Tuning an antibody Fv against a glutaredoxin family protein

The site on this glutaredoxin family protein from Chloroflexota is a patchwork of loops and helices, mixing glycines and alanines with larger nonpolar and polar side chains. An antibody must fit that uneven surface while making up for the hydrogen bonds to water that it displaces. All structures and changes in binding described here are computed, and none is measured.

Target sequence: MPEVILYRQAACAACGPVERFLRERGVPFVSKDIGADPQALEEFVRLGYLSTPVTVIDGTPVPGFQPKRLAQLLQRAAEREGG

Starting design: VH: DVQLQESGPGLVKPSQSLSLTCSVTGYSITSYNESNWIRQFPGNKLEWMGYIDNNGIFIYNPSLKNRVSITRDTSKNQFFLKLNSVTAEDTARYYCTRLEDTRLYWGQGTLVTVSA VL: DIVMTQSQKFMSTSVGDRVSITCKASQNIESLLAWYQQKPGQSPKLLIYSASRRHTGVPDRFTGSGSGTDFTLTINNMKSEDLADYFCQQRYDLPYTFGAGTKLELK

Folding the sequences together gives this model.
């Protein structure tokens, strides 16, 4: 399974949709709240995006809710594991 | 570069609805964006009104008490503001903005006066 | 609502000066703070986001610092084109509120 990290905050319109997308597909992920966790905020700032959510799949960041992009990255990760 | 332009009536009567269009032009290579409305009152106070993203997820400023809706027409590359039941306190310069990944673009703003 | 306070409504300065504009949040907003510049007759323009990151195209004489509740925008080697209104905005919690602005003027 790929490493999936979701950077989020309380005021995050697209966070719910991303979480739902991942859960519906049985994809485990680590949720990091940048408003509650100073280390998560530091990580998020280094990514350089202006707003949450940002989903990182095997090191590749996906800003916002981009279901096609998320699906593509998850499929590529599955193929690398022997599919 | 992306360019934004607000359009709509400059004068609206109290109790009616204010309707504005933001037209987006120029080249963009990103698939994700957030389209916002921000207004600036006489005296320079800025207020974020809400946004809609390219998937139709809409969030608004709760102080507007559901008077506001933001919608889009992706085929025309436009998004819209509707503000219901306006009063003189809604007189402001209205800006549309668009966030594309790491770049934030602003329109020129359009003045809307609410007066009898 | 989170209240953003810019205690200095006006600041007088000279070309070449180092200028610091402050912004205080009514509660901890971590580093989720943006700064905007607005020149007369123009729309606001994003300068700084996440308290200290410069937006694309912003000169390095503009720096942002602070976290929690106290934030500073610093202009090093002030230029005449920097005469503008400066606004902070928190992006920690809805609604995303702005400070009332600081107007930078020549002495």
């Amino acid at each position: 399974m790929p490493e999936v990290i979701l950077y989020r905050q309380a005021a995050c319109a697209a966070c719910g949709p991303v979480e739902r997308f991942l859960r519906e597909r049985g994809v485990p992920f680590v949720s990091k709240d940048i408003g509650a966790d100073p280390q998560a905020l530091e990580e998020f700032v280094r990514l350089g995006y202006l707003s949450t959510p940002v989903t990182v799949i095997d090191g590749t960041p996906v800003p916002g809710f981009q279901p096609k992009r998320l699906a593509q990255l998850l499929q590529r990760a599955a193929e690398r594991e022997g599919g | 570069d992306v360019q934004l332009q607000e359009s709509g009536p400059g004068l609206v009567k109290p109790s009616q609805s204010l309707s504005l269009t933001c037209s987006v032009t120029g080249y963009s290579i990103t698939s994700y964006n957030e389209s916002n409305w921000i207004r600036q009152f006489p005296g320079n106070k800025l207020e974020w009104m809400g946004y809609i993203d390219n998937n139709g997820i809409f969030i608004y400023n709760p102080s507007l008490k559901n008077r506001v809706s933001i919608t889009r027409d992706t085929s025309k590359n436009q998004f819209f503001l509707k503000l219901n039941s306006v009063t003189a306190e809604d007189t402001a310069r209205y800006y549309c903005t668009r966030l594309e990944d790491t770049r934030l673009y602003w329109g020129q703003g359009t003045l809307v006066t609410v007066s009898a | 609502d989170i209240v953003m306070t810019q205690s200095q409504k006006f600041m007088s300065t000279s070309v070449g000066d180092r200028v610091s504009i402050t912004c205080k949040a009514s509660q901890n907003i971590e580093s989720l703070l943006a700064w905007y510049q607005q020149k007369p007759g123009q729309s606001p323009k994003l300068l700084i986001y996440s308290a200290s990151r410069r937006h694309t195209g912003v000169p390095d004489r503009f720096t942002g610092s602070g976290s929690g509740t106290d934030f500073t925008l610093t202009i090093n080697n002030m230029k005449s084109e920097d005469l503008a209104d400066y606004f902070c905005q928190q992006r920690y919690d809805l609604p995303y509120t702005f400070g009332a602005g600081t107007k930078l003027e020549l002495k």

Numbering is sequential along each chain rather than by an antibody scheme. Binder residues carry the label VH or VL, and each round starts from the best design so far.

How does binding shift, if at all, with VL p.Glu30Arg?

Prediction: It shifts upward, and the mutation is carried forward. Glutamate in this CDR-L1 position only rests against target Gly35. Arginine keeps that contact and adds a hydrogen bond to the glycine's backbone, while VL Leu94 gains contact with target Ala11. A flexible hydrogen-bond donor plausibly suits this exposed stretch of backbone.

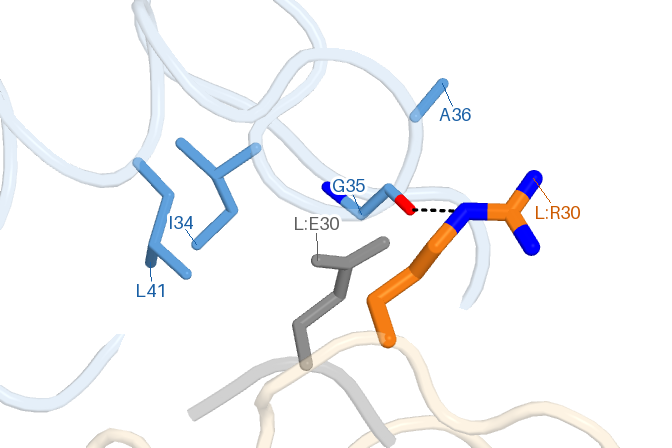
VL p.Glu30Arg near target Ile34, Gly35, Ala36 and Leu41, with the old side chain gray, the new one orange and target residues blue. Throughout, dashed lines are the polar contacts of just the one model drawn; the description keeps to bonds found in a majority of the models.

What does VH p.Tyr32Gly do to binding?

Prediction: It erodes binding. The CDR-H1 tyrosine lies against target Pro63 and Gly64, whereas glycine makes no lasting contact. Losing a broad ring from that surface is the likely cost.

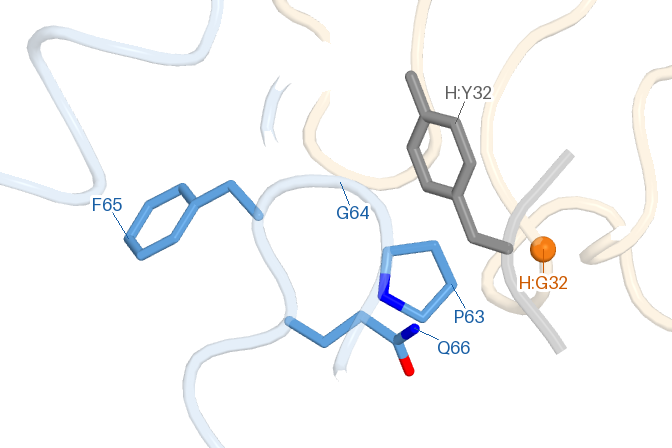
VH p.Tyr32Gly near target Pro63, Gly64, Phe65 and Gln66.

How does VL p.Leu32Ser compare with the best design so far?

Prediction: It probably underperforms by a wide margin. Leucine in CDR-L1 meets target Leu41, but the serine variant cannot be placed reliably on the target. A small polar group may be unable to replace that hydrophobic contact, though no new contacts can be read to confirm it.

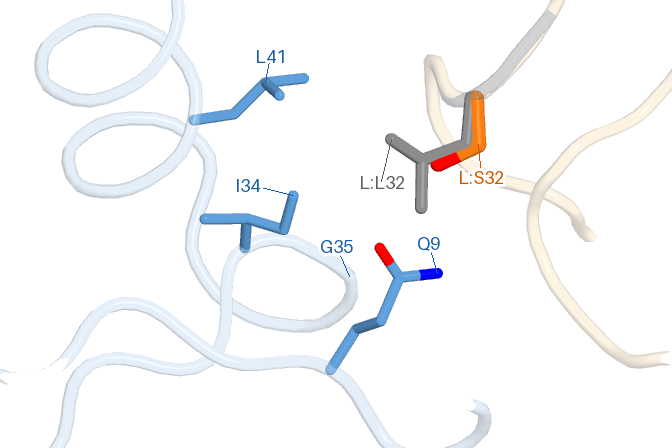
VL p.Leu32Ser, laid onto the earlier design's pose, near target Gln9, Ile34, Gly35 and Leu41.

How tightly does the VH p.Leu99Phe variant bind?

Prediction: It binds more weakly than the best design so far. The CDR-H3 leucine touches target Leu50, and phenylalanine reaches target Tyr49 as well. Meanwhile VL Arg53 loses its hydrogen bond to the backbone of target Val45. The rigid ring may fit poorly here despite touching more.

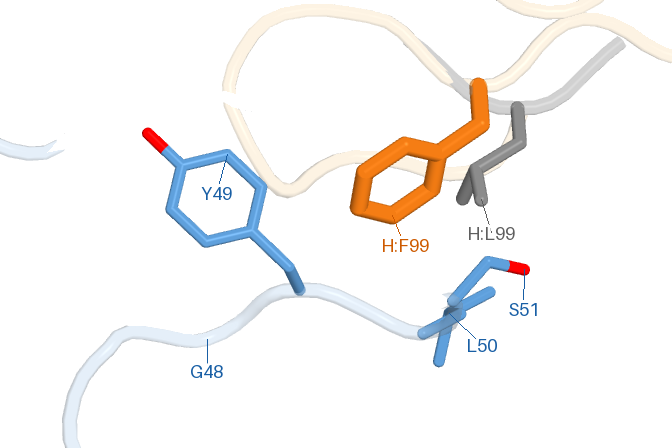
VH p.Leu99Phe near target Gly48, Tyr49, Leu50 and Ser51.

Is VL p.Tyr49Arg an improvement or a regression?

Prediction: Neither; it performs on par, and tyrosine stays. This framework residue trades packing on target Leu50 for contact with target Gly48 and a hydrogen bond to its backbone. VL Arg91 picks up Leu50, including a bond to its backbone, while VL Arg30 stops resting on target Gly35. The gains and losses seem to cancel.

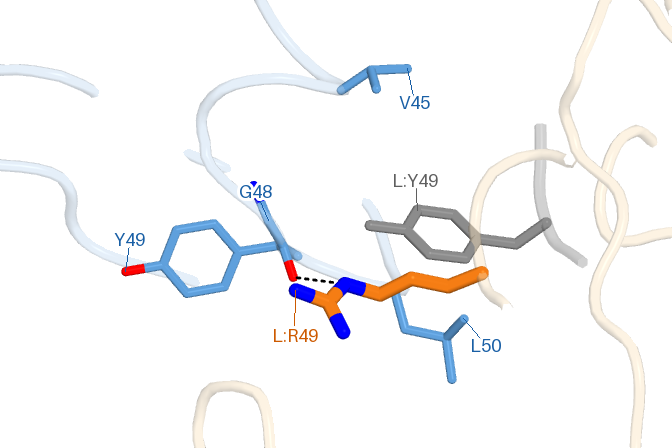
VL p.Tyr49Arg near target Val45, Gly48, Tyr49 and Leu50.

Which way, if any, does binding move with VL p.Ser31Tyr?

Prediction: It moves downward. The CDR-L1 serine only grazes target Leu41, while tyrosine sits against it. VL Arg30 shifts its packing from target Gly35 to Leu41, and VL Tyr92 gains a hydrogen bond to the Gly35 backbone. These contacts do not clearly explain the decline, although the large ring may disturb its neighbors.

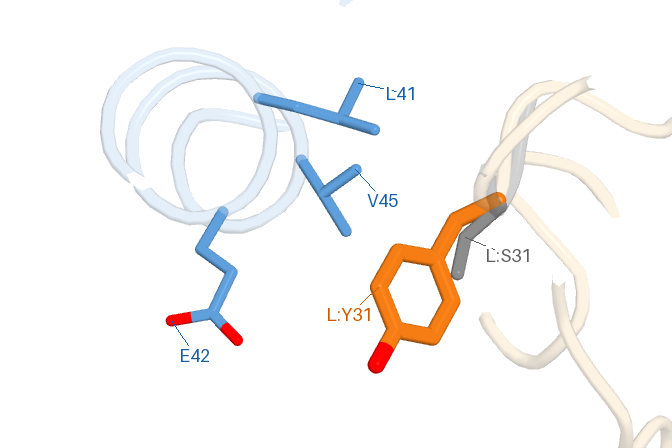
VL p.Ser31Tyr, with the old binder laid onto the new pose, near target Leu41, Glu42 and Val45.

How does VL p.Arg53Lys change binding?

Prediction: It leaves binding about as is, so arginine stays. Both side chains in this CDR-L2 position lean on target Val45, but lysine lacks arginine's hydrogen bond to its backbone. That bond appears to contribute little.

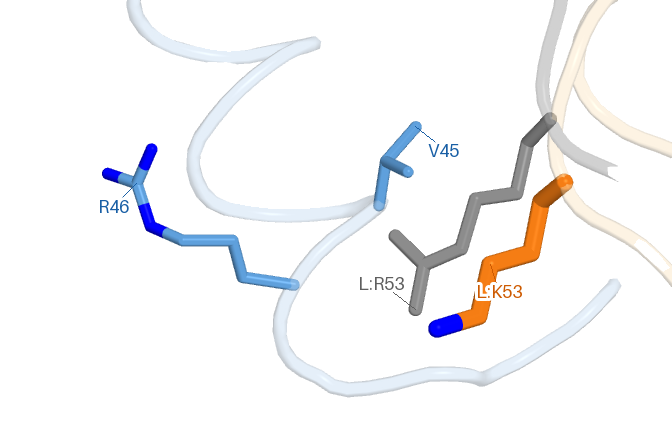
VL p.Arg53Lys near target Val45 and Arg46.

How does VL p.Ser31Thr measure up to the best design so far?

Prediction: It probably matches it, and is not kept. Serine brushes target Leu41, and threonine brushes both Leu41 and Val45, while VL Arg30 gains contact with Leu41. This position seems to have room for a methyl group, though not comfortably for a ring.

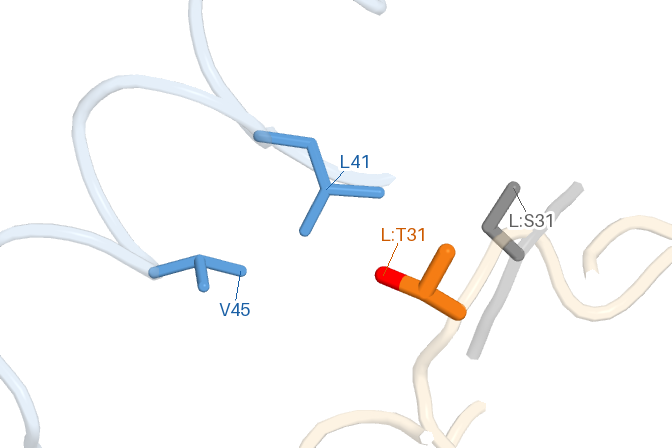
VL p.Ser31Thr near target Leu41 and Val45.

How well does the VH p.Tyr51His variant hold the target?

Prediction: It binds much as the best design so far does, and tyrosine remains. Either ring in this CDR-H2 position only skims target Ala13, which may be why the exchange matters so little.

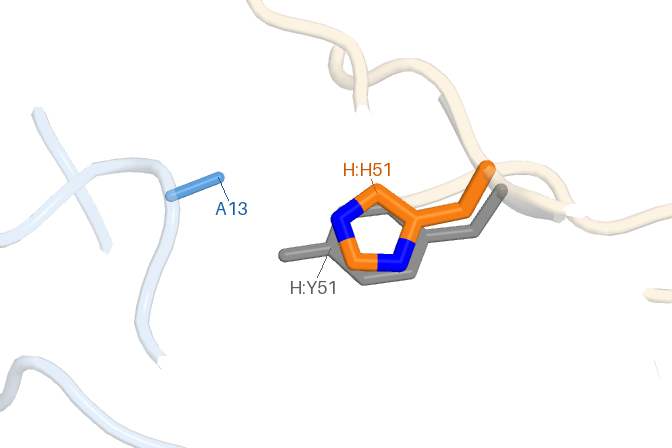
VH p.Tyr51His near target Ala13.

Is VH p.Tyr32Lys a step forward or back?

Prediction: A large step back. Lysine still touches target Pro63, but exchanges the tyrosine's contact with Gly64 for one with Gln66. Together with the glycine result, this suggests that the patch wants a flat ring. Lysine may fare especially badly because it also brings a charge onto a largely nonpolar surface.

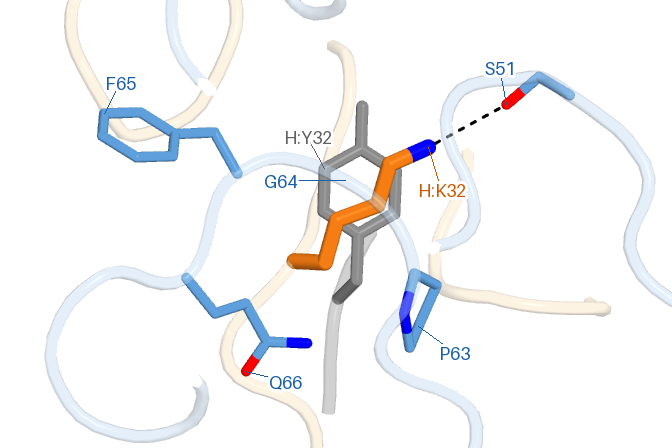
VH p.Tyr32Lys near target Pro63, Gly64 and Gln66.

Does binding shift with VL p.Arg30Trp?

Prediction: It shifts downward, so arginine stays. Tryptophan preserves both the packing on target Gly35 and the hydrogen bond to its backbone, and adds contact with target Ala36. However, VL Leu94 comes away from target Ala11. The bond alone apparently does not explain arginine's advantage, and flexibility or charge may count too.

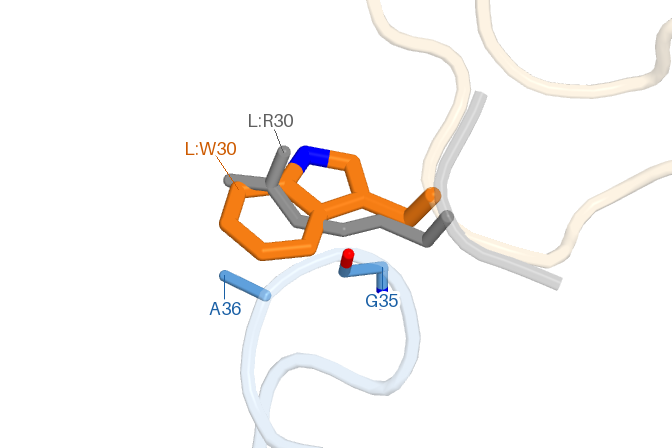
VL p.Arg30Trp near target Gly35 and Ala36.

What effect does VL p.Tyr92Arg have on binding?

Prediction: It leaves binding essentially unchanged, and is set aside. This CDR-L3 residue bonds to target Gln9 through its own backbone, which arginine can do equally well. The tyrosine's packing on target Gly35 disappears and seems dispensable.

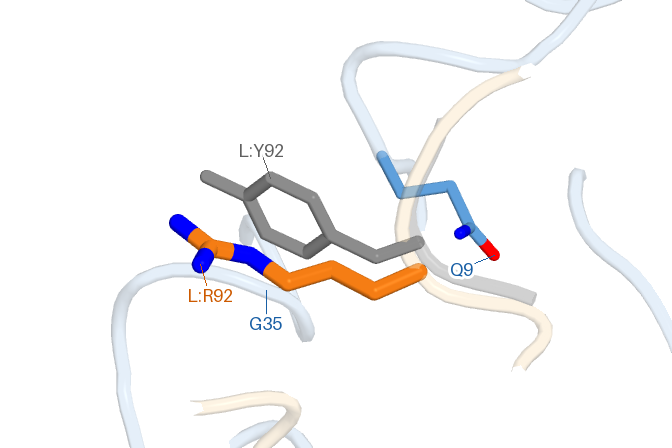
VL p.Tyr92Arg near target Gln9 and Gly35.

Where does VL p.Leu32Glu stand against the best design so far?

Prediction: It probably falls far short. Leucine rests on target Leu41, whereas the glutamate variant, like the serine one, yields no trustworthy arrangement. With both a small polar and a charged replacement faring so poorly, hydrophobic character is the likeliest requirement.

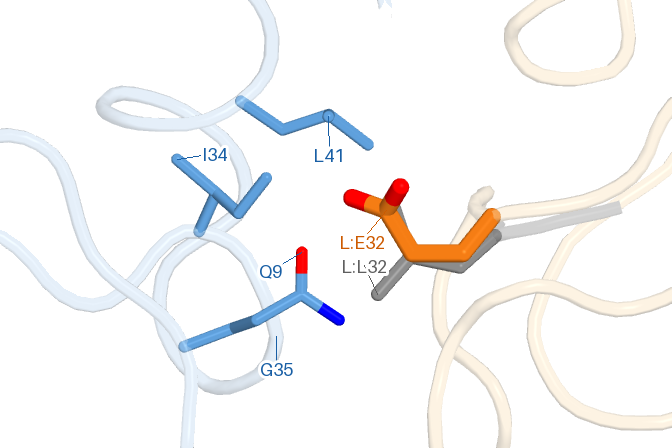
VL p.Leu32Glu, laid onto the earlier design's pose, near target Gln9, Ile34, Gly35 and Leu41.

How strongly does the VL p.Tyr96Phe variant bind?

Prediction: It binds more tightly, and joins VL Arg30 in the best design so far. The CDR-L3 tyrosine hardly reaches target Ala11, but phenylalanine settles against it. Removing the hydroxyl probably lets the ring approach the alanine's methyl group without burying a polar atom.

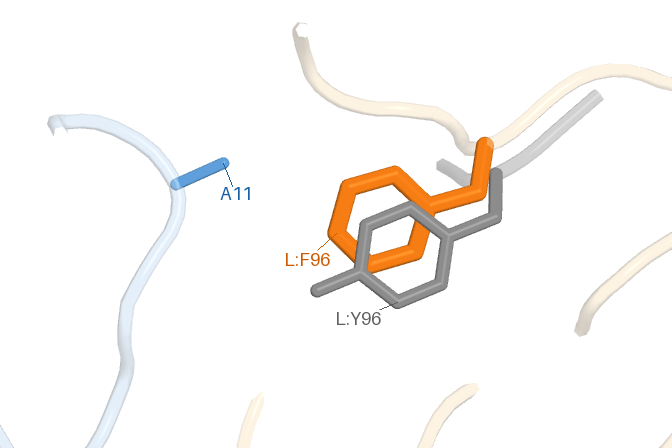
VL p.Tyr96Phe near target Ala11.

Is VL p.Arg30Tyr a gain or a loss?

Prediction: A loss, so arginine remains. The packing and hydrogen bond at target Gly35 vanish, and tyrosine instead meets target Pro17 in a different binding pose. That rearrangement obscures the local cause, but neither aromatic residue tried here equals arginine.

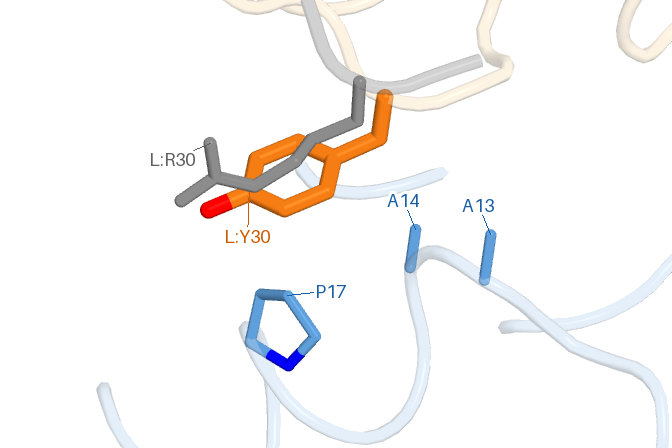
VL p.Arg30Tyr, with the old binder laid onto the new pose, near target Ala13, Ala14 and Pro17.

How does binding respond, if at all, to VH p.Leu99Lys?

Prediction: It doesn't shift appreciably, and leucine stays. Lysine also lies against target Leu50, presumably through its carbon chain, while VH Glu34 loses its hydrogen bond to target Ser51. This position seems to accept a flexible aliphatic chain more readily than a ring.

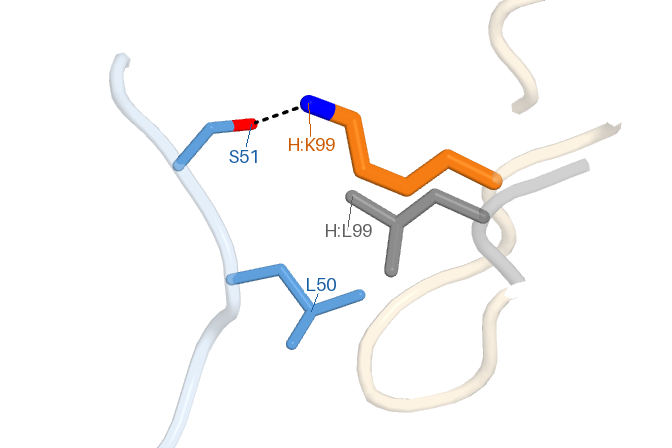
VH p.Leu99Lys near target Leu50 and Ser51.

The best design overall carries VL p.Glu30Arg and VL p.Tyr96Phe. It is predicted to bind far better than the starting design, with moderate confidence in the modelled interface.

Final design: VH: DVQLQESGPGLVKPSQSLSLTCSVTGYSITSYNESNWIRQFPGNKLEWMGYIDNNGIFIYNPSLKNRVSITRDTSKNQFFLKLNSVTAEDTARYYCTRLEDTRLYWGQGTLVTVSA VL: DIVMTQSQKFMSTSVGDRVSITCKASQNIRSLLAWYQQKPGQSPKLLIYSASRRHTGVPDRFTGSGSGTDFTLTINNMKSEDLADYFCQQRYDLPFTFGAGTKLELK

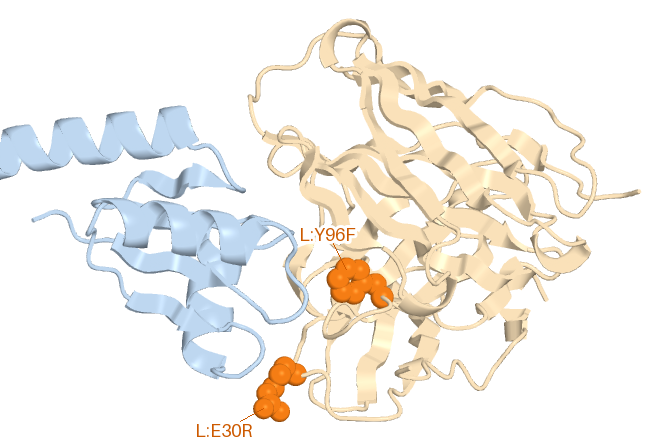
The final complex, with the target pale blue, the binder pale orange and the side chains of VL p.Glu30Arg and VL p.Tyr96Phe as orange spheres.

What does this target want from a binder?

The predictions favor hydrophobic VL Leu32 near target Ile34 and Leu41, and aromatic VH Tyr32 over target Pro63 and Gly64. Polar or charged replacements for the leucine, and lysine for the tyrosine, bring the largest computed losses, and glycine for the tyrosine also costs. They also favor flexible, positively charged VL Arg30 at the target's Gly35 backbone, hydroxyl-free VL Phe96 against target Ala11, and an aliphatic chain at VH 99 on target Leu50.

In the model, VH Ile57 covers target Ala13, Ala14, Pro17 and Phe65, and VH Asn55 bonds to the Phe65 backbone, though neither binder residue is varied here. VL 49, 53 and 92 and VH 51 each tolerate the replacement tried. The predictions argue against aromatic rings at VL 30, VL 31 and VH 99, even where a ring touches more of the target.